# Side-chain choices in an antibody against a DUF2141 protein

The target was a DUF2141 domain-containing protein from Pseudomonadota. Its site combined a stretch of β-strands bearing hydrophobic side chains with loops rich in arginine.

Target sequence: MKRLAILAMLLIATYTQAGELKLELYGQGLAGSQIRVAVYSANAPEQFPRGEKFYRGTASEASSDRLIVLLPDLPSGRYAVAVYADNNRNGRLDRNFLGVPTEIYGFSNNARGRFGPPGFAEAAFELGDGTVAQSIHLK

Starting antibody Fv: VH: QVQLVQSGAEVKKPGASVKVSCKAFGYTFTNYALHWVRQAPGQGLEWVGWINPKDGKTRYAQKFQGRVTMTRDTSISTAYMELSRLRSDDTAVYYCARLGPMFNDSLVSWGQGTMVTVSS VL: DIQMTQSPSSVSASVGDRVTIACQASQYIDNSLNWYQQRPGKAPQLLIYAASYLASGVPSRFSGSGSGTDFTLTINSLQPEDFATYYCQQDYSDPFTFGGGTKLEIK

Every structure and binding outcome described here came from computational prediction, not measurement. Each variant was built on the best design so far, called the template. Residues are numbered sequentially along each chain.

## 1. Heavy-chain p.Met102Val and light-chain p.Asp94Gln

Heavy-chain Met102 lay against a hydrophobic target patch including Ala82, Tyr84 and Phe107, while light-chain Asp94 formed a salt bridge with target Arg92. This form of the binder was predicted to grip the target far less tightly. It could not be placed reliably. Losing the charge pair may have mattered, but the two replacements were not separated.

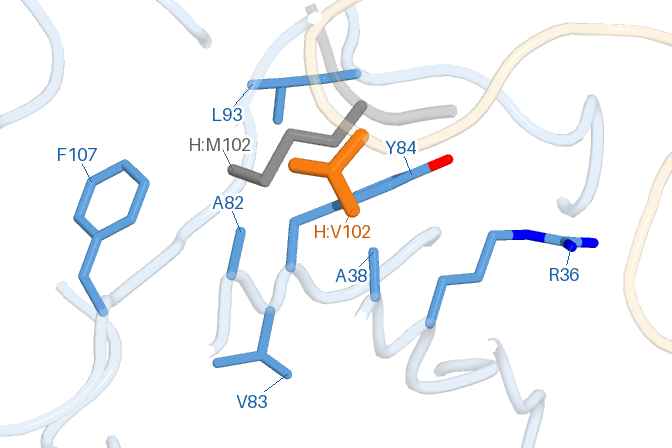
Heavy-chain p.Met102Val, with the old side chain gray, the new one orange, and target residues including Ala82, Tyr84 and Phe107 blue. Throughout, dashed lines are the polar contacts of just the one model drawn; only those that persist from model to model count as bonds in the text.

## 2. Light-chain p.Asn31Asp and p.Asp91Ser

Light-chain Asn31 only grazed target Arg95, and light-chain Asp91 hydrogen-bonded through its backbone to target Arg92. The replacements enhanced predicted affinity, and this variant became the template. The new Asp31 formed salt bridges with target Arg50 and Arg95, while Ser91 made little contact. Placing a carboxylate between arginines plausibly helped, although neither replacement was tested alone.

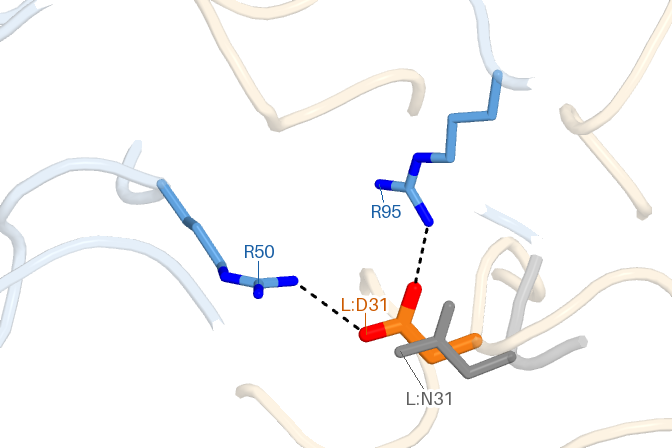
Light-chain p.Asn31Asp beside target Arg50 and Arg95.

## 3. Heavy-chain p.Tyr32Ser and p.Asn52Asp, light-chain p.Ser93Ala

Heavy-chain Tyr32 rested on target Phe54, and heavy-chain Asn52 hydrogen-bonded to target Gln34 and the Arg89 backbone. Light-chain Ser93 brushed target Arg92. For this variant, the computed strength of binding shrank sharply. No dependable complex emerged, but serine lacks a ring and aspartate lacks the amide's hydrogen-bond donor, so either heavy-chain change could have been costly.

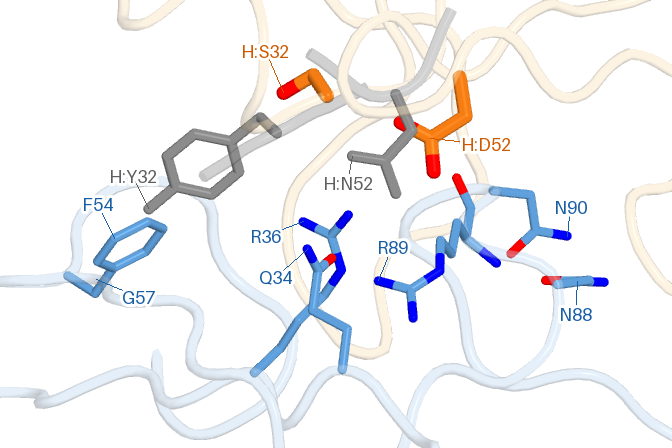
Heavy-chain p.Asn52Asp and p.Tyr32Ser near target Gln34, Phe54 and Arg89.

## 4. Heavy-chain p.Asn31Gln, p.Tyr32Gln and p.Asp55His

Heavy-chain Asn31 hydrogen-bonded to target Arg36 and the backbone of Gly57 and Ala59. In the same chain, Tyr32 contacted target Phe54, and Asp55 paired with target Arg89 despite lying near the target's acidic Glu61. Predicted recognition of the target was far poorer, and the binding geometry was uncertain. Hydrogen bonds to a backbone demand precise reach, so the longer Gln31 was one possible cause, alongside the lost ring and charge.

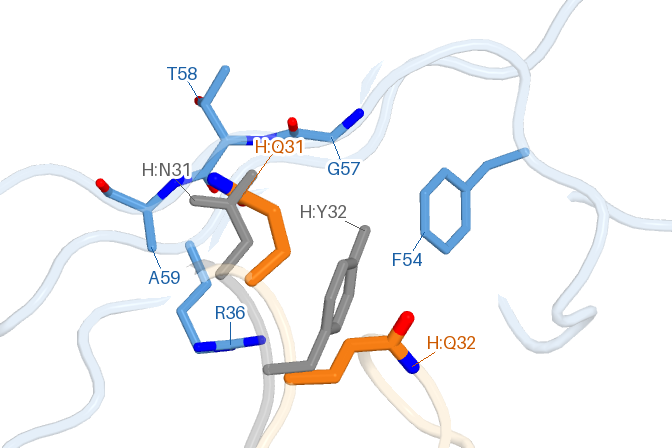
Heavy-chain p.Asn31Gln and p.Tyr32Gln with target Arg36, Phe54, Gly57 and Ala59.

## 5. Heavy-chain p.Asp55Glu and p.Met102Phe, light-chain p.Tyr49Leu

Heavy-chain Asp55 paired with target Arg89, heavy-chain Met102 covered target Ala82, Val83 and Tyr84, and light-chain Tyr49 leaned on target Arg50. The replacements left the modelled hold much looser than the template's, with no trustworthy arrangement to inspect. A rigid phenyl ring may have crowded the target strand, though the other changes could also have contributed.

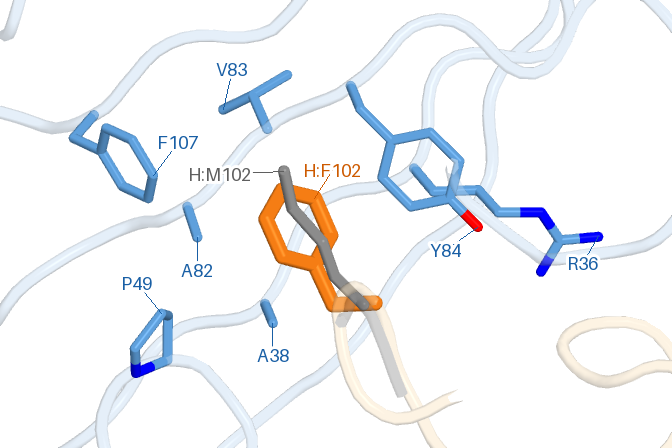
Heavy-chain p.Met102Phe facing target Ala82, Val83 and Tyr84.

## 6. Heavy-chain p.Lys57Tyr and light-chain p.Tyr49Asp

Heavy-chain Lys57 hydrogen-bonded to the target's Asn88 backbone and lay along its Arg89; light-chain Tyr49 contacted target Arg50. With these replacements, the binder was expected to bind far less tightly. Its position was unresolved. Exchanging a flexible amine for a ring, or a broad ring for a short acid, could have disturbed these loop contacts.

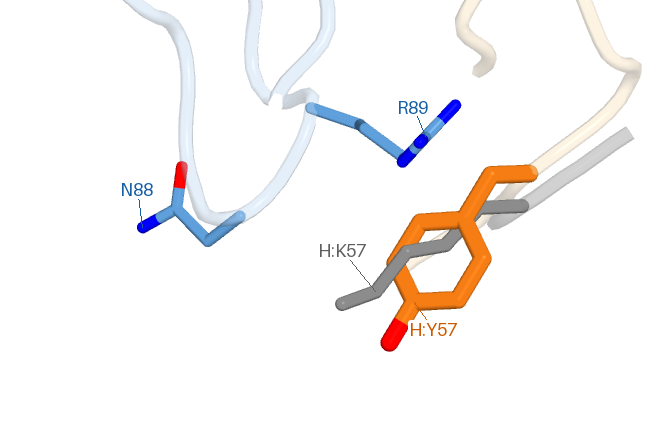
Heavy-chain p.Lys57Tyr beside target Asn88 and Arg89.

## 7. Heavy-chain p.Asn31Arg and p.Phe103Gln

Heavy-chain Asn31 bonded to the target backbone at Gly57 and Ala59, while heavy-chain Phe103 nestled among target Pro49, Arg50, Leu93, Tyr105 and Phe107. This form was predicted to grip much less tightly and gave no reliable complex. Polar glutamine probably suited that largely hydrophobic patch poorly, and arginine may have been too long to reproduce asparagine's bonds.

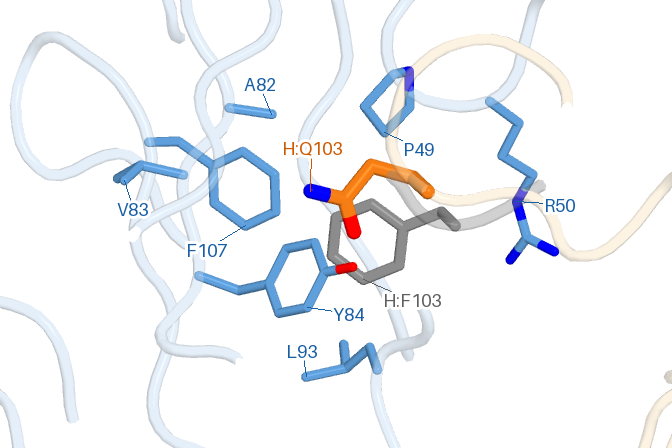
Heavy-chain p.Phe103Gln, overlaid on the template's pose, among target Pro49, Arg50, Leu93 and Phe107.

## 8. Heavy-chain p.Ala33Tyr, light-chain p.Tyr53Trp and p.Tyr92Asn

Heavy-chain Ala33 scarcely reached target Asn90. Light-chain Tyr53 rested on target Arg50, and light-chain Tyr92 hydrogen-bonded to the target's Asn96 backbone. The replacements greatly reduced predicted affinity. With no credible placement of the binder, crowding by the enlarged side chains remained only a conjecture.

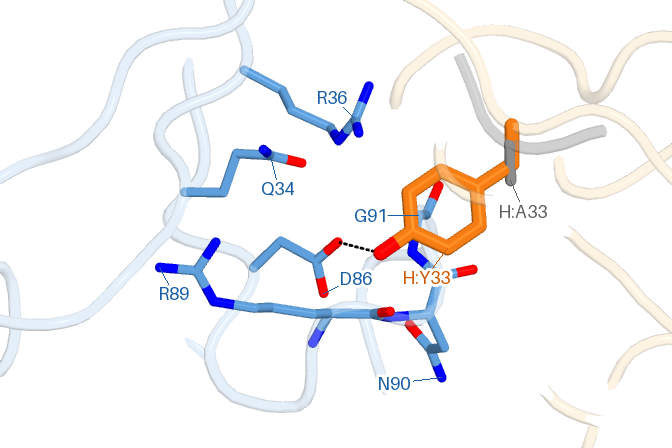
Heavy-chain p.Ala33Tyr near target Arg36, Asn90 and Gly91.

## 9. Heavy-chain p.Ala33Val

Heavy-chain Ala33 offered only a methyl group toward target Asn90. For the p.Ala33Val variant, the computed strength of binding grew greatly, making it the template. Val33 settled against target Asn90, and light-chain Ser91 gained a backbone hydrogen bond to target Arg92, although some contacts elsewhere lapsed. This single replacement suggested a small gap that a compact, branched side chain could fill.

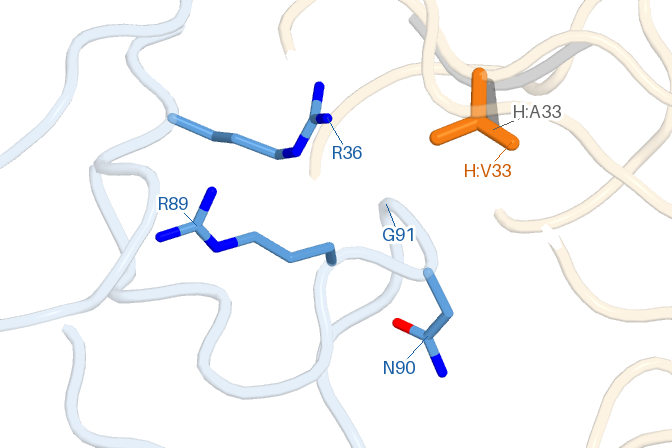
Heavy-chain p.Ala33Val near target Arg36, Asn90 and Gly91.

## 10. Heavy-chain p.Lys57Ser and light-chain p.Ser91Glu

Heavy-chain Lys57 lay along target Arg89, and the backbone of light-chain Ser91 bonded to target Arg92. In this variant, predicted recognition was poorer. The new Ser57 hardly reached target Arg89, while Glu91 kept the backbone bond without adding a salt bridge. Lysine's lost packing may therefore have gone uncompensated.

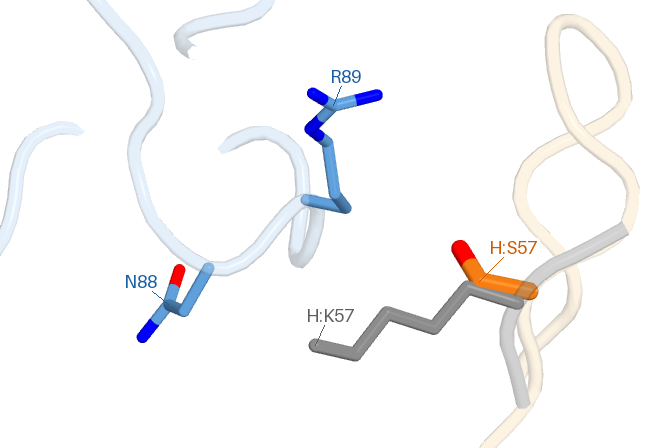
Heavy-chain p.Lys57Ser beside target Asn88 and Arg89.

## 11. Light-chain p.Ser32Tyr, p.Tyr49Glu and p.Ser91Gln

In the light chain, Ser32 hydrogen-bonded to target Arg95, Tyr49 leaned on target Arg50, and the Ser91 backbone bonded to target Arg92. The replacements left the modelled hold far looser. Yet those hydrogen bonds survived, Tyr32 added packing against target Arg95, and Glu49 formed a salt bridge with target Arg50. Some packing disappeared elsewhere, including that of light-chain Tyr28 on target Phe97 and Leu98, but the contacts did not readily explain so large a decline.

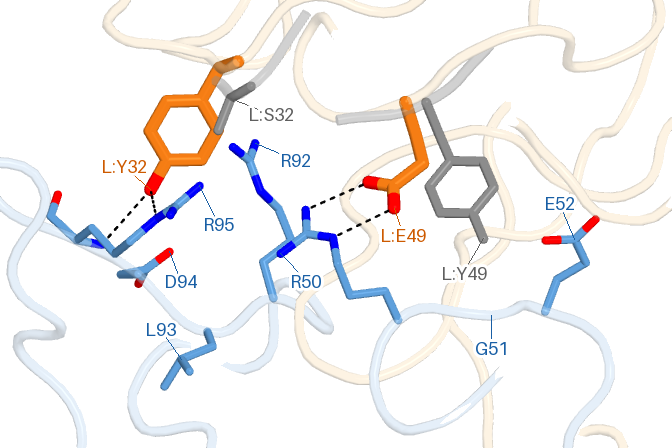
Light-chain p.Tyr49Glu and p.Ser32Tyr with target Arg50, Arg92 and Arg95.

## 12. Light-chain p.Tyr92Ser

Light-chain Tyr92 hydrogen-bonded to the target's Asn96 backbone. With p.Tyr92Ser, the binder was expected to bind about as tightly, and the template was retained. Serine lost that bond and merely brushed target Arg92, suggesting that the tyrosine contributed little in this setting.

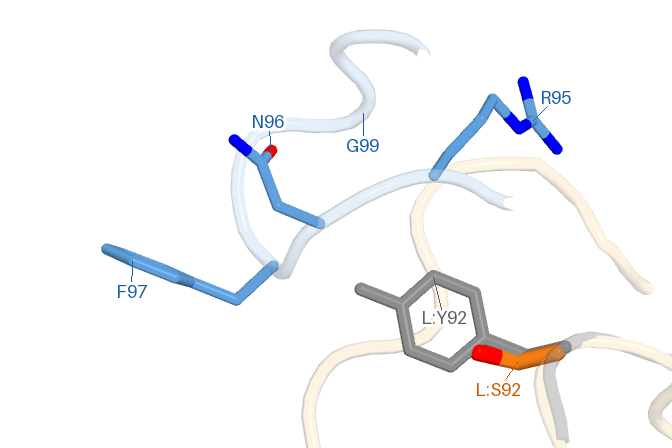
Light-chain p.Tyr92Ser near target Arg95, Asn96 and Phe97.

## 13. Heavy-chain p.Gly100Tyr and light-chain p.Asp30Val

Heavy-chain Gly100 grazed target Gly91. Light-chain Asp30 lay against target Arg95 and Gly99, forming a salt bridge with the arginine. This form was predicted to grip more tightly and became the template. The new Tyr100 contacted target Phe54 and hydrogen-bonded to the target backbone at Gly51 and Glu52, while Val30 preserved the packing without the charge pair. Either could have supplied the gain, which came even though heavy-chain Val33 lost its packing against target Asn90.

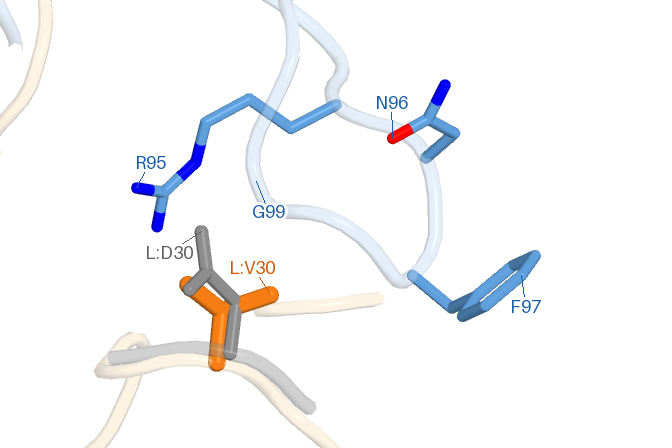
Light-chain p.Asp30Val beside target Arg95 and Gly99.

## 14. Light-chain p.Tyr49Asp

Light-chain Tyr49, a framework residue, now rested on target Gly51. The p.Tyr49Asp replacement reduced predicted affinity. Aspartate only skimmed target Arg50, and heavy-chain Phe103 lost its backbone hydrogen bond to that arginine. The acid apparently could not substitute for the ring's broad surface.

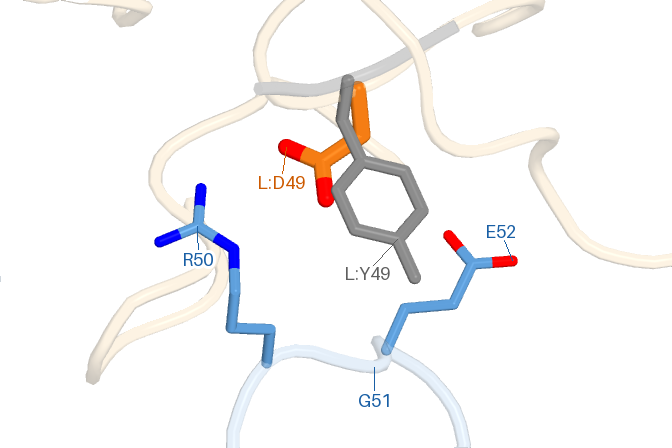
Light-chain p.Tyr49Asp near target Arg50, Gly51 and Glu52.

## 15. Heavy-chain p.Tyr100Gly, p.Pro101Thr and p.Met102Val

In the heavy chain, Tyr100 engaged target Gly51, Glu52 and Phe54, while Pro101 lightly touched target Tyr84 and Gly91. Heavy-chain Met102 covered target Ala38, Ala82, Val83 and Tyr84. The computed strength of binding grew, and this variant became the template.

Glycine gave up the tyrosine's contacts, but Thr101 now met target Phe54, and Val102 lay against target Arg36, Val37, Ala38, Ala82 and Tyr84. The three neighbors may have reseated the loop together. Valine had also appeared in variant 1, so that decline probably reflected its partner replacement or its different surroundings.

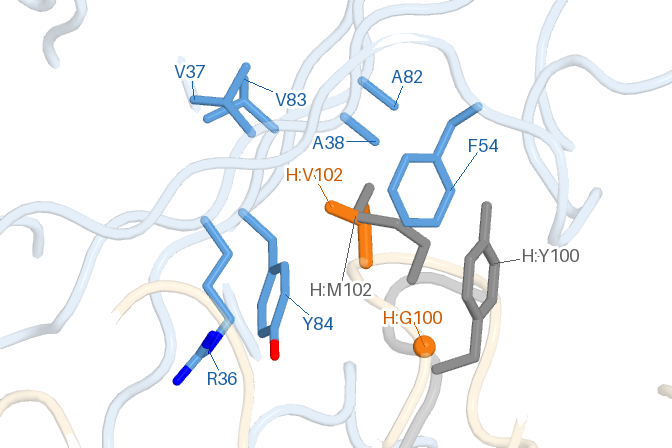
Heavy-chain p.Met102Val and p.Tyr100Gly with target Arg36, Ala38, Phe54 and Tyr84.

## The resulting design

Variant 15 was the best overall, with predicted binding far better than the starting design's. It carried heavy-chain p.Ala33Val, p.Pro101Thr and p.Met102Val, plus light-chain p.Asp30Val, p.Asn31Asp and p.Asp91Ser.

Final sequence: VH: QVQLVQSGAEVKKPGASVKVSCKAFGYTFTNYVLHWVRQAPGQGLEWVGWINPKDGKTRYAQKFQGRVTMTRDTSISTAYMELSRLRSDDTAVYYCARLGTVFNDSLVSWGQGTMVTVSS VL: DIQMTQSPSSVSASVGDRVTIACQASQYIVDSLNWYQQRPGKAPQLLIYAASYLASGVPSRFSGSGSGTDFTLTINSLQPEDFATYYCQQSYSDPFTFGGGTKLEIK

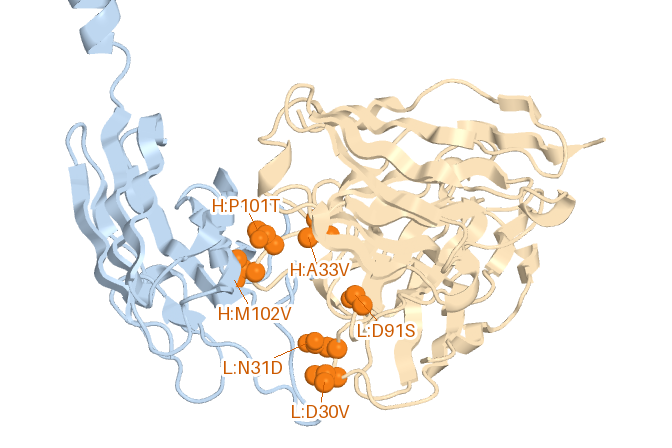
The final complex, with the target pale blue, the binder pale orange, and side chains differing from the start as orange spheres.

## What the predictions favored

The predictions favored a hydrophobic center, with heavy-chain Val102 and Phe103 on the target surface around Ala82, Tyr84 and Phe107. Beside it, they favored short amides at heavy-chain 31 and 52 for bonding to the target backbone, a ring at heavy-chain 32, and lysine's reach at heavy-chain 57. Compact valine at heavy-chain 33 gave the only gain traceable to one replacement.

Acids were favored where they reached target arginines: light-chain Asp31 with Arg50 and Arg95, light-chain Asp94 with Arg92, and heavy-chain Asp55 with Arg89. A nearby arginine did not always call for an acid, however: light-chain 30 accepted valine, and light-chain 49 preferred tyrosine.

The predictions argued most directly against aspartate at light-chain 49. Less certainly, because these replacements came in groups, they discouraged bulky rings at heavy-chain 33 and 102, longer side chains at heavy-chain 31, and a polar residue at heavy-chain 103.